# Side-chain changes at an antibody interface with staphylococcal SSB

The starting design is an antibody Fv modelled against the SSB domain of the single-stranded DNA-binding protein of Staphylococcus aureus.

Target: MLNRTILVGRLTRDPELRTTQSGVNVASFTLAVNRTFTNAQGEREADFINIIVFKKQAENVNKYLSKGSLAGVDGRLQTRNYENKEGQRVYVTEVVADSIQFLE

Starting design: VH: EVQLVQSGAEVKKPGASVKVSCKASGYSFTNGIMHWVRQAPGQGLEWIGGIIPFIDIPKYRQKFQGRVTMTADTSTSTVYMELSSLRSEDTAVYYCARFVVLPKVGGEKITTLVWGQGTLVTVSS VL: DVQVTQSPSSLSASVGDRVTITCRSSQSFDDPIGISLLSWYLHKPGKAPQLLIYEASNRASGVPDRFSGSGSGTDFTLTISSLQPEDFATYYCMQSDSIVRTFGQGTKVEIK

Computed backbone of the complex, before any changes:
Amino acid sequence: MLNRTILVGRLTRDPELRTTQSGVNVASFTLAVNRTFTNAQGEREADFINIIVFKKQAENVNKYLSKGSLAGVDGRLQTRNYENKEGQRVYVTEVVADSIQFLE
Amino acid sequence: EVQLVQSGAEVKKPGASVKVSCKASGYSFTNGIMHWVRQAPGQGLEWIGGIIPFIDIPKYRQKFQGRVTMTADTSTSTVYMELSSLRSEDTAVYYCARFVVLPKVGGEKITTLVWGQGTLVTVSS
Amino acid sequence: DVQVTQSPSSLSASVGDRVTITCRSSQSFDDPIGISLLSWYLHKPGKAPQLLIYEASNRASGVPDRFSGSGSGTDFTLTISSLQPEDFATYYCMQSDSIVRTFGQGTKVEIK
């Protein structure tokens, strides 16, 4: 019923743009969301969150954003799974973006 | 093109509050961070805080925490900064500023900085 | 809060001189994705600050080749290889951490 995720972070690399068989543009990227604390070595760690976005916003993400871009994501968590080459079921959690904001 | 227009100069007494506005035009208001920076006479630039208008979430420099409030009004594309308990050392020009992200050229990201005209706030007895 | 200190606070130079300004932060802010989130700005009175360098070493669009940035971790350098008349200004480094921005105190470059 309730599923809302809001993130601010930086792209780990340039986004990838693809088109589905039905003709829908899809962009994907990984967002590094820094934690508020440092580890025992004094290093700040991040959570790396997979983001997927559709249609016009996918085109805009590809057109405007690059590795290191600061972005805001408002969306929902989604899970999917597939079978890998070894026959194992792999589960992937990602955020499907309803809105992407270009921050800096 | 993006323009940021700020409210006019203010003269205040110690202990009062001031609320400065910054109206954006020519670009999506919700797509970016609005920053506030001040420069006191003879001093350098000092970041006060920033707000993400889309989600109405501000972040403030520690020294201003508790005295500053930033808000956004998306219907008028305007951001406000209110500074309370004013002191003489708060006399400064207050600027709103934002980065504008443009389409990439040759795979390179393009970002420009847009700055408001500034609002002089004078705190005197 | 992070402290960012520039050196020198001011300098005098002539057209054609090589100018070097340093910026040091109290904490390393290399982002977990391997980017140094430090920028350099040029500021003249009555004008908006101009972005010169982003991510420590990348020149912003339209910035002349005489400007270069280097460094990582806590220590960063802006170099102007041959100072021009329009380069007499105050220079700021600025560190970014998500929404938060931290300016150095500035370096005023004056004509000798």

HC and LC mark the antibody's heavy and light chains, and unprefixed residues belong to the target. Numbering is sequential along each chain.

The heavy chain covers strand residues Ile6, Asp74 and Gln101 to Glu104, while CDR-H3 hydrogen-bonds to the backbone around helical Lys63 and Tyr64. The light chain meets Arg10, Thr12, Asn34, Arg44 and Ala46. All structures and binding effects here are computed and await experimental confirmation.

## 1. HC phenylalanine 99 to arginine

HC Phe99, in CDR-H3, rests against Glu104. With arginine, predicted binding is essentially unaffected. A salt bridge to Glu104 forms, perhaps offset by the loss of LC Arg101's hydrogen bond to that residue's backbone.

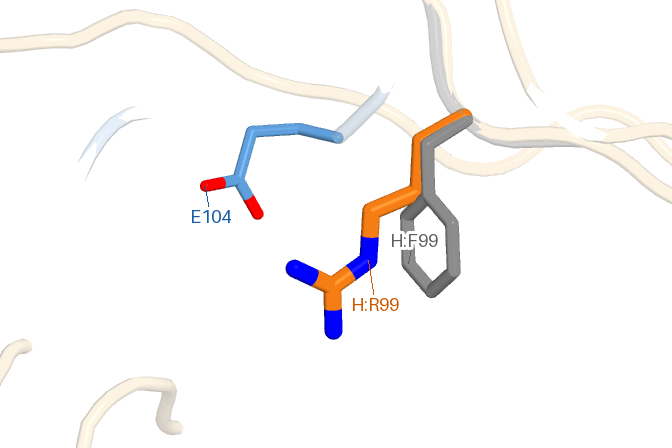
HC phenylalanine 99 (gray) to arginine (orange), with target Glu104 (blue). Each close-up shows one of several predicted models, with close polar atoms joined by dashes; the text counts only contacts that most of the models share.

## 2. HC phenylalanine 99 to tyrosine

Consider next a hydroxyl on the same ring beside Glu104. It hardly changes modelled binding. Tyrosine keeps the contact, suggesting that several large side chains serve equally here.

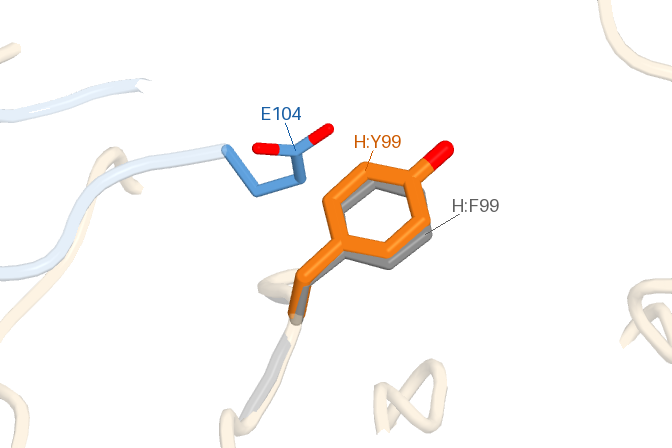
HC phenylalanine 99 to tyrosine, with Glu104.

## 3. HC serine 28 to threonine

HC Ser28, in CDR-H1, has no stable target contact. When it becomes threonine, expected binding stays about where it was. The added methyl group likewise finds no partner.

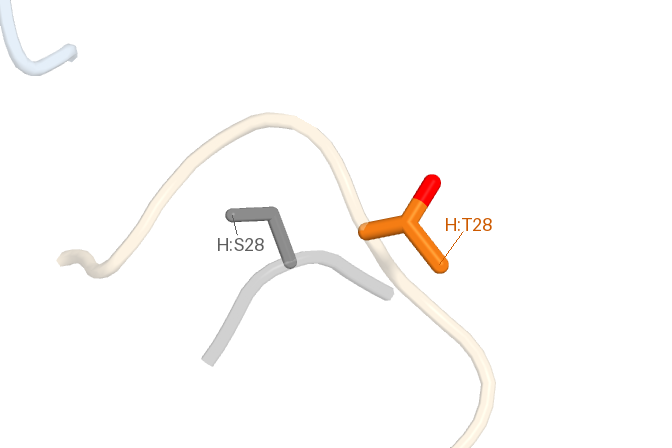
HC serine 28 to threonine, with no target residue nearby.

## 4. HC leucine 102 to isoleucine

HC Leu102, in CDR-H3, only grazes Tyr64. Compared with the working design, still the starting sequence, the isoleucine variant loses predicted affinity. It too grazes Tyr64, but HC Val101 leaves Tyr64 and Phe102. Branching nearer the backbone may disturb the loop.

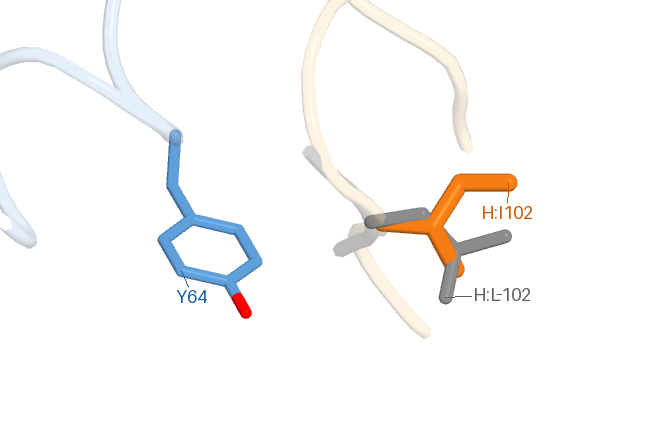
HC leucine 102 to isoleucine, with Tyr64.

## 5. LC serine 98 to phenylalanine

LC Ser98, in CDR-L3, scarcely reaches Val8 and Leu70. Under this mutation, computed binding is better, and the variant becomes the working design. The ring settles against Val8, plausibly burying nonpolar surface that serine cannot cover. LC Arg101 also trades its backbone hydrogen bond with Glu104 for a salt bridge.

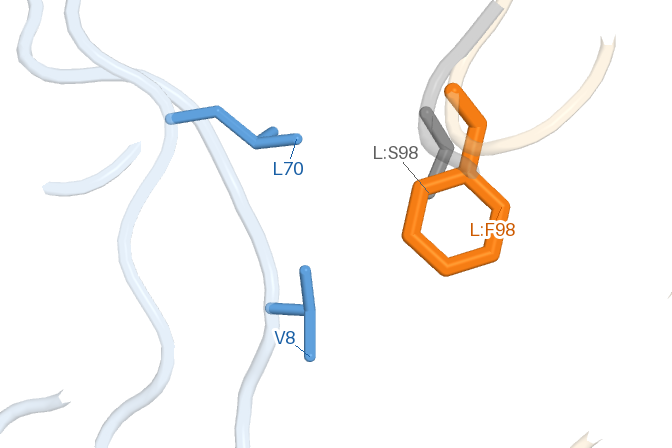
LC serine 98 to phenylalanine, with Val8 and Leu70.

## 6. LC aspartate 97 to tyrosine

Take the neighbouring LC Asp97, which forms a salt bridge with Arg44. Tyrosine leaves predicted binding much the same. It lies against Arg44, so aromatic contact may compensate for the lost charge pair.

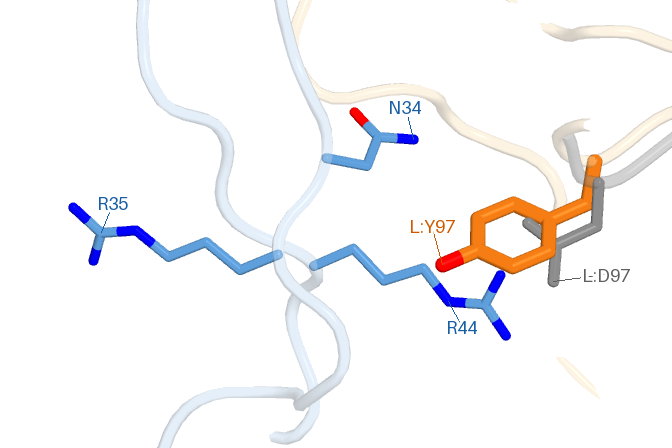
LC aspartate 97 to tyrosine, with Asn34, Arg35 and Arg44.

## 7. LC glutamate 55 to tyrosine

LC Glu55, in CDR-L2, brushes Gly68. When tyrosine replaces it, modelled binding holds steady. New hydrogen bonds reach the backbone of Lys67 and Gly68, but may only repay the cost of displacing water.

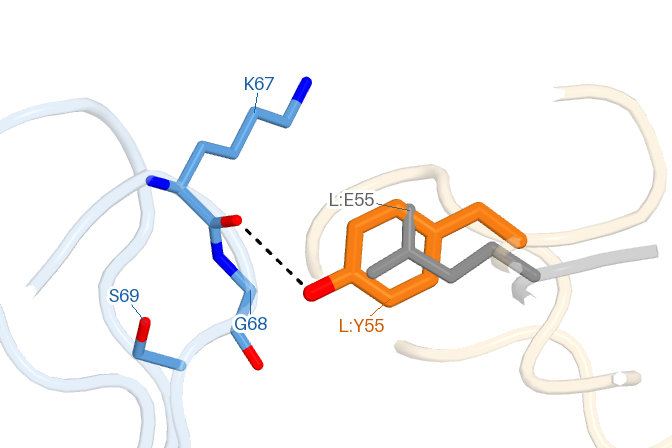
LC glutamate 55 to tyrosine, with Lys67, Gly68 and Ser69.

## 8. LC isoleucine 33 to glutamine

LC Ile33, in CDR-L1, sits against Arg10 and Thr12. Relative to the working design, glutamine lowers expected affinity. It retains Thr12 but loses Arg10, and LC Asp31's hydrogen bond to Asn34 disappears. A flexible polar chain probably fits less snugly than a branched hydrocarbon.

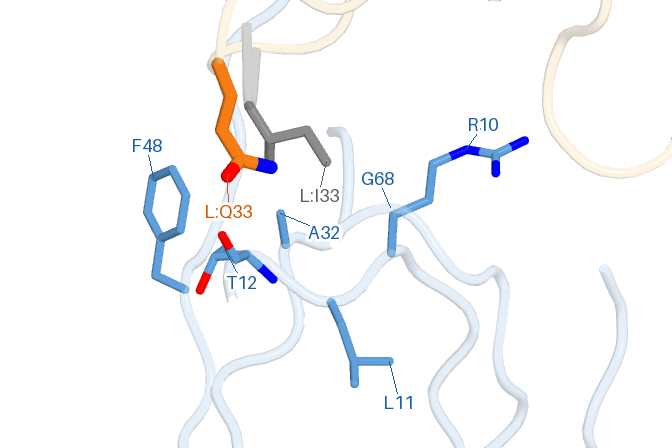
LC isoleucine 33 to glutamine, with Arg10, Thr12 and neighbours.

## 9. HC valine 101 to isoleucine and LC arginine 101 to asparagine

HC Val101 contacts Tyr64, Phe102 and Glu104, while LC Arg101, in CDR-L3, pairs with Glu104 near the like-charged Arg10. Under both mutations, predicted binding is worse. Isoleucine preserves valine's contacts, whereas asparagine holds none. The lost salt bridge is a plausible cause, although neither mutation is tested alone.

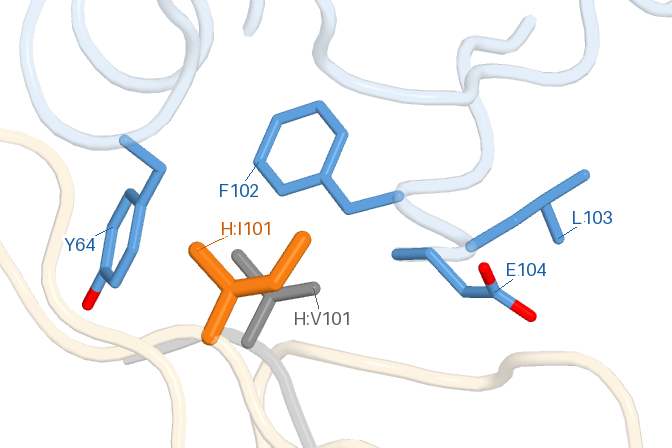
HC valine 101 to isoleucine, with Tyr64, Phe102, Leu103 and Glu104.

## 10. LC proline 32 to tyrosine

Turn to LC Pro32, in CDR-L1, which touches Asn34, Arg44 and Ala46. Tyrosine makes little difference to computed binding. It hydrogen-bonds to the backbone of Glu43, Arg44 and Glu45 but gives up Asn34 and Ala46, apparently an even exchange.

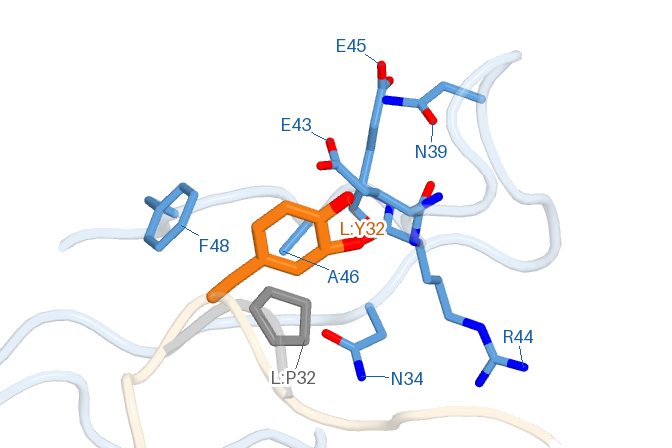
LC proline 32 to tyrosine, with Asn34 and Glu43 to Ala46.

## 11. HC proline 53 to isoleucine

HC Pro53, in CDR-H2, makes no lasting target contact. When it becomes isoleucine, predicted binding improves, and the mutation is carried forward. Isoleucine also stays clear of the target, but HC Asn31 now nestles against Gln101 and Phe102, and HC Ile33 against Leu103. Removing proline's constraint may let the neighbouring loop settle.

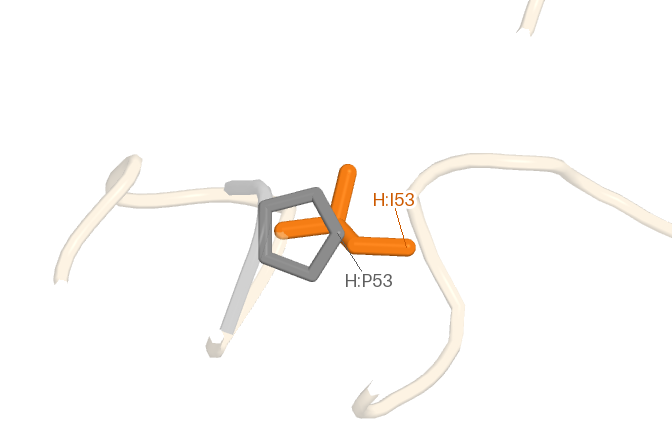
HC proline 53 to isoleucine, with no target residue nearby.

## 12. LC phenylalanine 98 to tyrosine

LC Phe98 rests on Val8. Compared with the working design, the tyrosine variant shows no real change in modelled affinity. It leaves Val8 for Gly9, Asn34 and Leu70, hydrogen-bonding to Asn34 and the Ala32 backbone. Aromatic bulk seems to matter more than the exact partners.

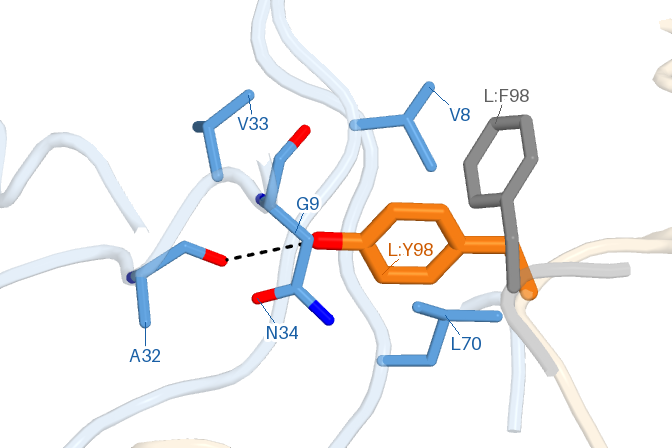
LC phenylalanine 98 to tyrosine, with Val8, Gly9, Ala32, Asn34 and Leu70.

## 13. HC phenylalanine 54 to histidine

HC Phe54, in CDR-H2, now covers Ile6, Val8, Gly72 and Gln101. With histidine, predicted binding is far worse. The ring hydrogen-bonds to Asp74 and touches Ser99 and Gln101, abandoning the nonpolar patch. A polar bond appears a poor substitute for that burial.

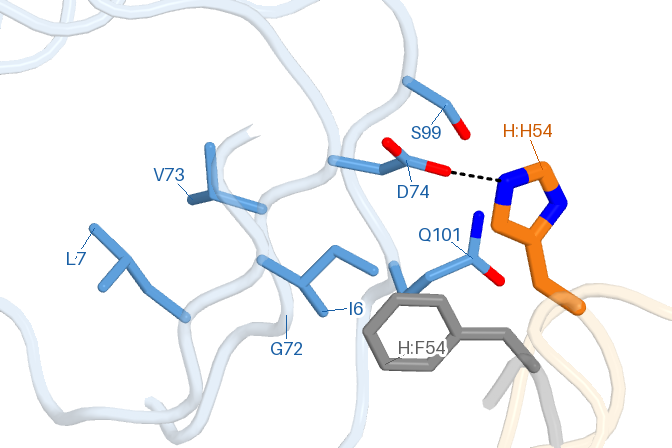
HC phenylalanine 54 to histidine, with Ile6, Gly72, Asp74, Ser99 and Gln101.

## 14. HC aspartate 56 to glycine and LC isoleucine 35 to leucine

Consider HC Asp56, which lacks a steady target partner, and LC Ile35, which skims Arg10, Lys67 and Gly68. Mutating both scarcely alters expected binding. Glycine remains unengaged and leucine meets Gly68, a gain perhaps cancelled by lost CDR-H1 contacts along Gln101 to Leu103.

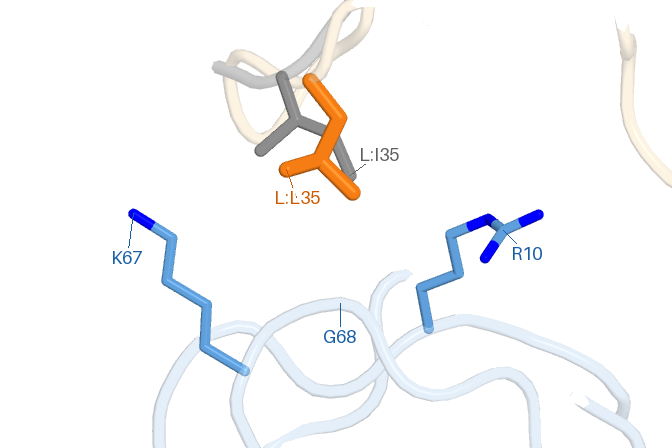
LC isoleucine 35 to leucine, with Arg10, Lys67 and Gly68.

## 15. HC valine 100 to isoleucine and HC threonine 111 to isoleucine

In CDR-H3, HC Val100 has no persistent target contact and HC Thr111 grazes Glu104. When both become isoleucine, computed binding gets slightly better, and the pair joins the working design. Neither gains a contact, so the interface does not explain the result, and neither can be credited alone.

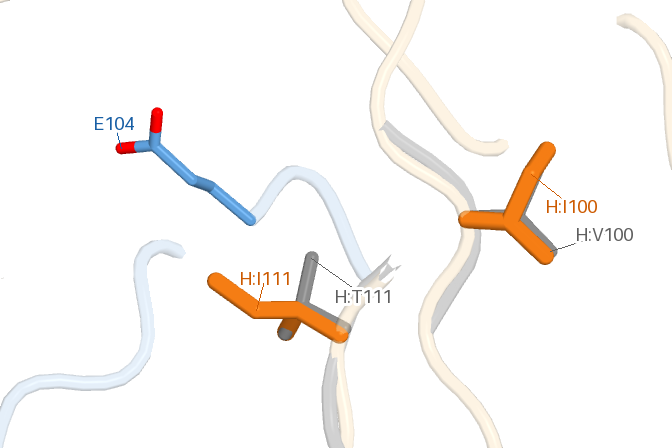
HC valine 100 and HC threonine 111 to isoleucine, with Glu104.

## 16. HC phenylalanine 99 to tyrosine and LC isoleucine 35 to leucine

HC Phe99 still adjoins Glu104, and LC Ile35 still skims Arg10, Lys67 and Gly68. Against the working design, the double mutant shows about the same predicted affinity. Tyrosine keeps Glu104 and leucine reaches Gly68. Heavy-chain gains at Phe102 and Leu103 may balance HC Phe54's departure from Ile6 and Val8.

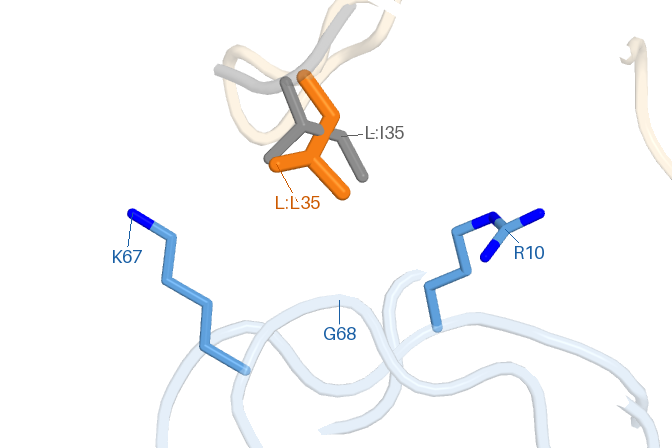
LC isoleucine 35 to leucine, beside Arg10, Lys67 and Gly68.

## 17. HC lysine 109 to serine

HC Lys109, in CDR-H3, lies along Ser66. Under this mutation, modelled binding is worse, even though serine hydrogen-bonds to Ser66, Ser69 and the Tyr64 backbone. Lysine's length or charge may matter, but the contacts give no clear explanation.

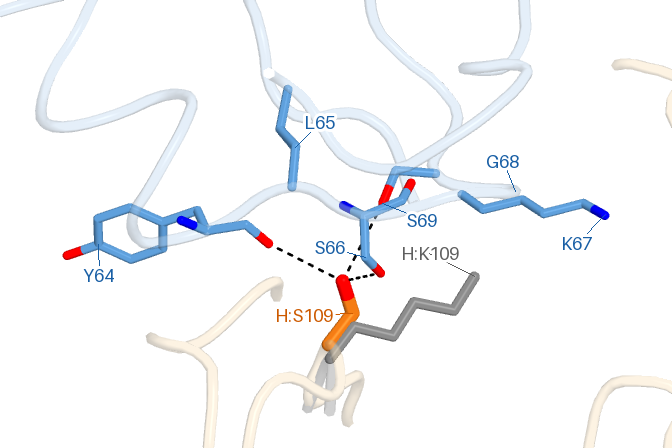
HC lysine 109 to serine, with Tyr64 to Ser69.

## The final design and the target's preferences

Design 15 is the best overall and is predicted to bind far better than the start. It carries LC Phe98, HC Ile53, HC Ile100 and HC Ile111.

Final design: VH: EVQLVQSGAEVKKPGASVKVSCKASGYSFTNGIMHWVRQAPGQGLEWIGGIIIFIDIPKYRQKFQGRVTMTADTSTSTVYMELSSLRSEDTAVYYCARFIVLPKVGGEKIITLVWGQGTLVTVSS VL: DVQVTQSPSSLSASVGDRVTITCRSSQSFDDPIGISLLSWYLHKPGKAPQLLIYEASNRASGVPDRFSGSGSGTDFTLTISSLQPEDFATYYCMQSDFIVRTFGQGTKVEIK

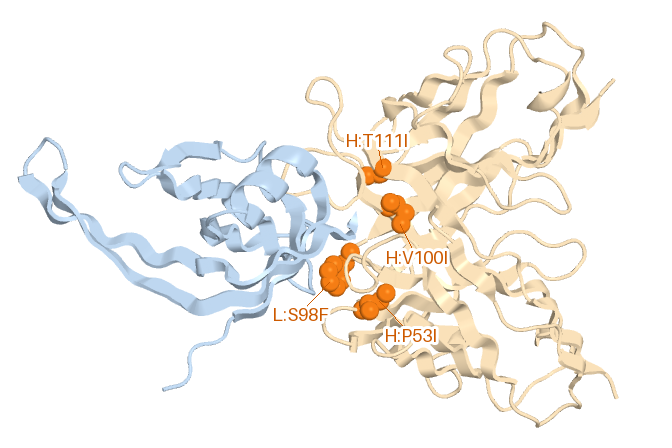
The final complex, with the target pale blue, the binder pale orange and mutated side chains as orange spheres.

The predictions favor nonpolar cover for the target's strands: phenylalanine at HC 54 over Ile6 and Val8, an aromatic ring at LC 98, and isoleucine at LC 33 against Arg10 and Thr12. CDR-H1 engages Gln101 and Phe102, apparently helped by isoleucine at HC 53. Around Lys63 to Ser66, HC Val101, HC Pro103, HC Lys104 and HC Lys109 carry the modelled interface, with leucine preferred at HC 102. Arginine at LC 101, paired with Glu104, is probably worth keeping.

The predictions discourage histidine at HC 54, glutamine at LC 33, isoleucine at HC 102 and serine at HC 109. They also give little reason to pursue polar bonds for their own sake, since no substituted side chain that makes a new hydrogen bond or salt bridge to the target improves computed binding.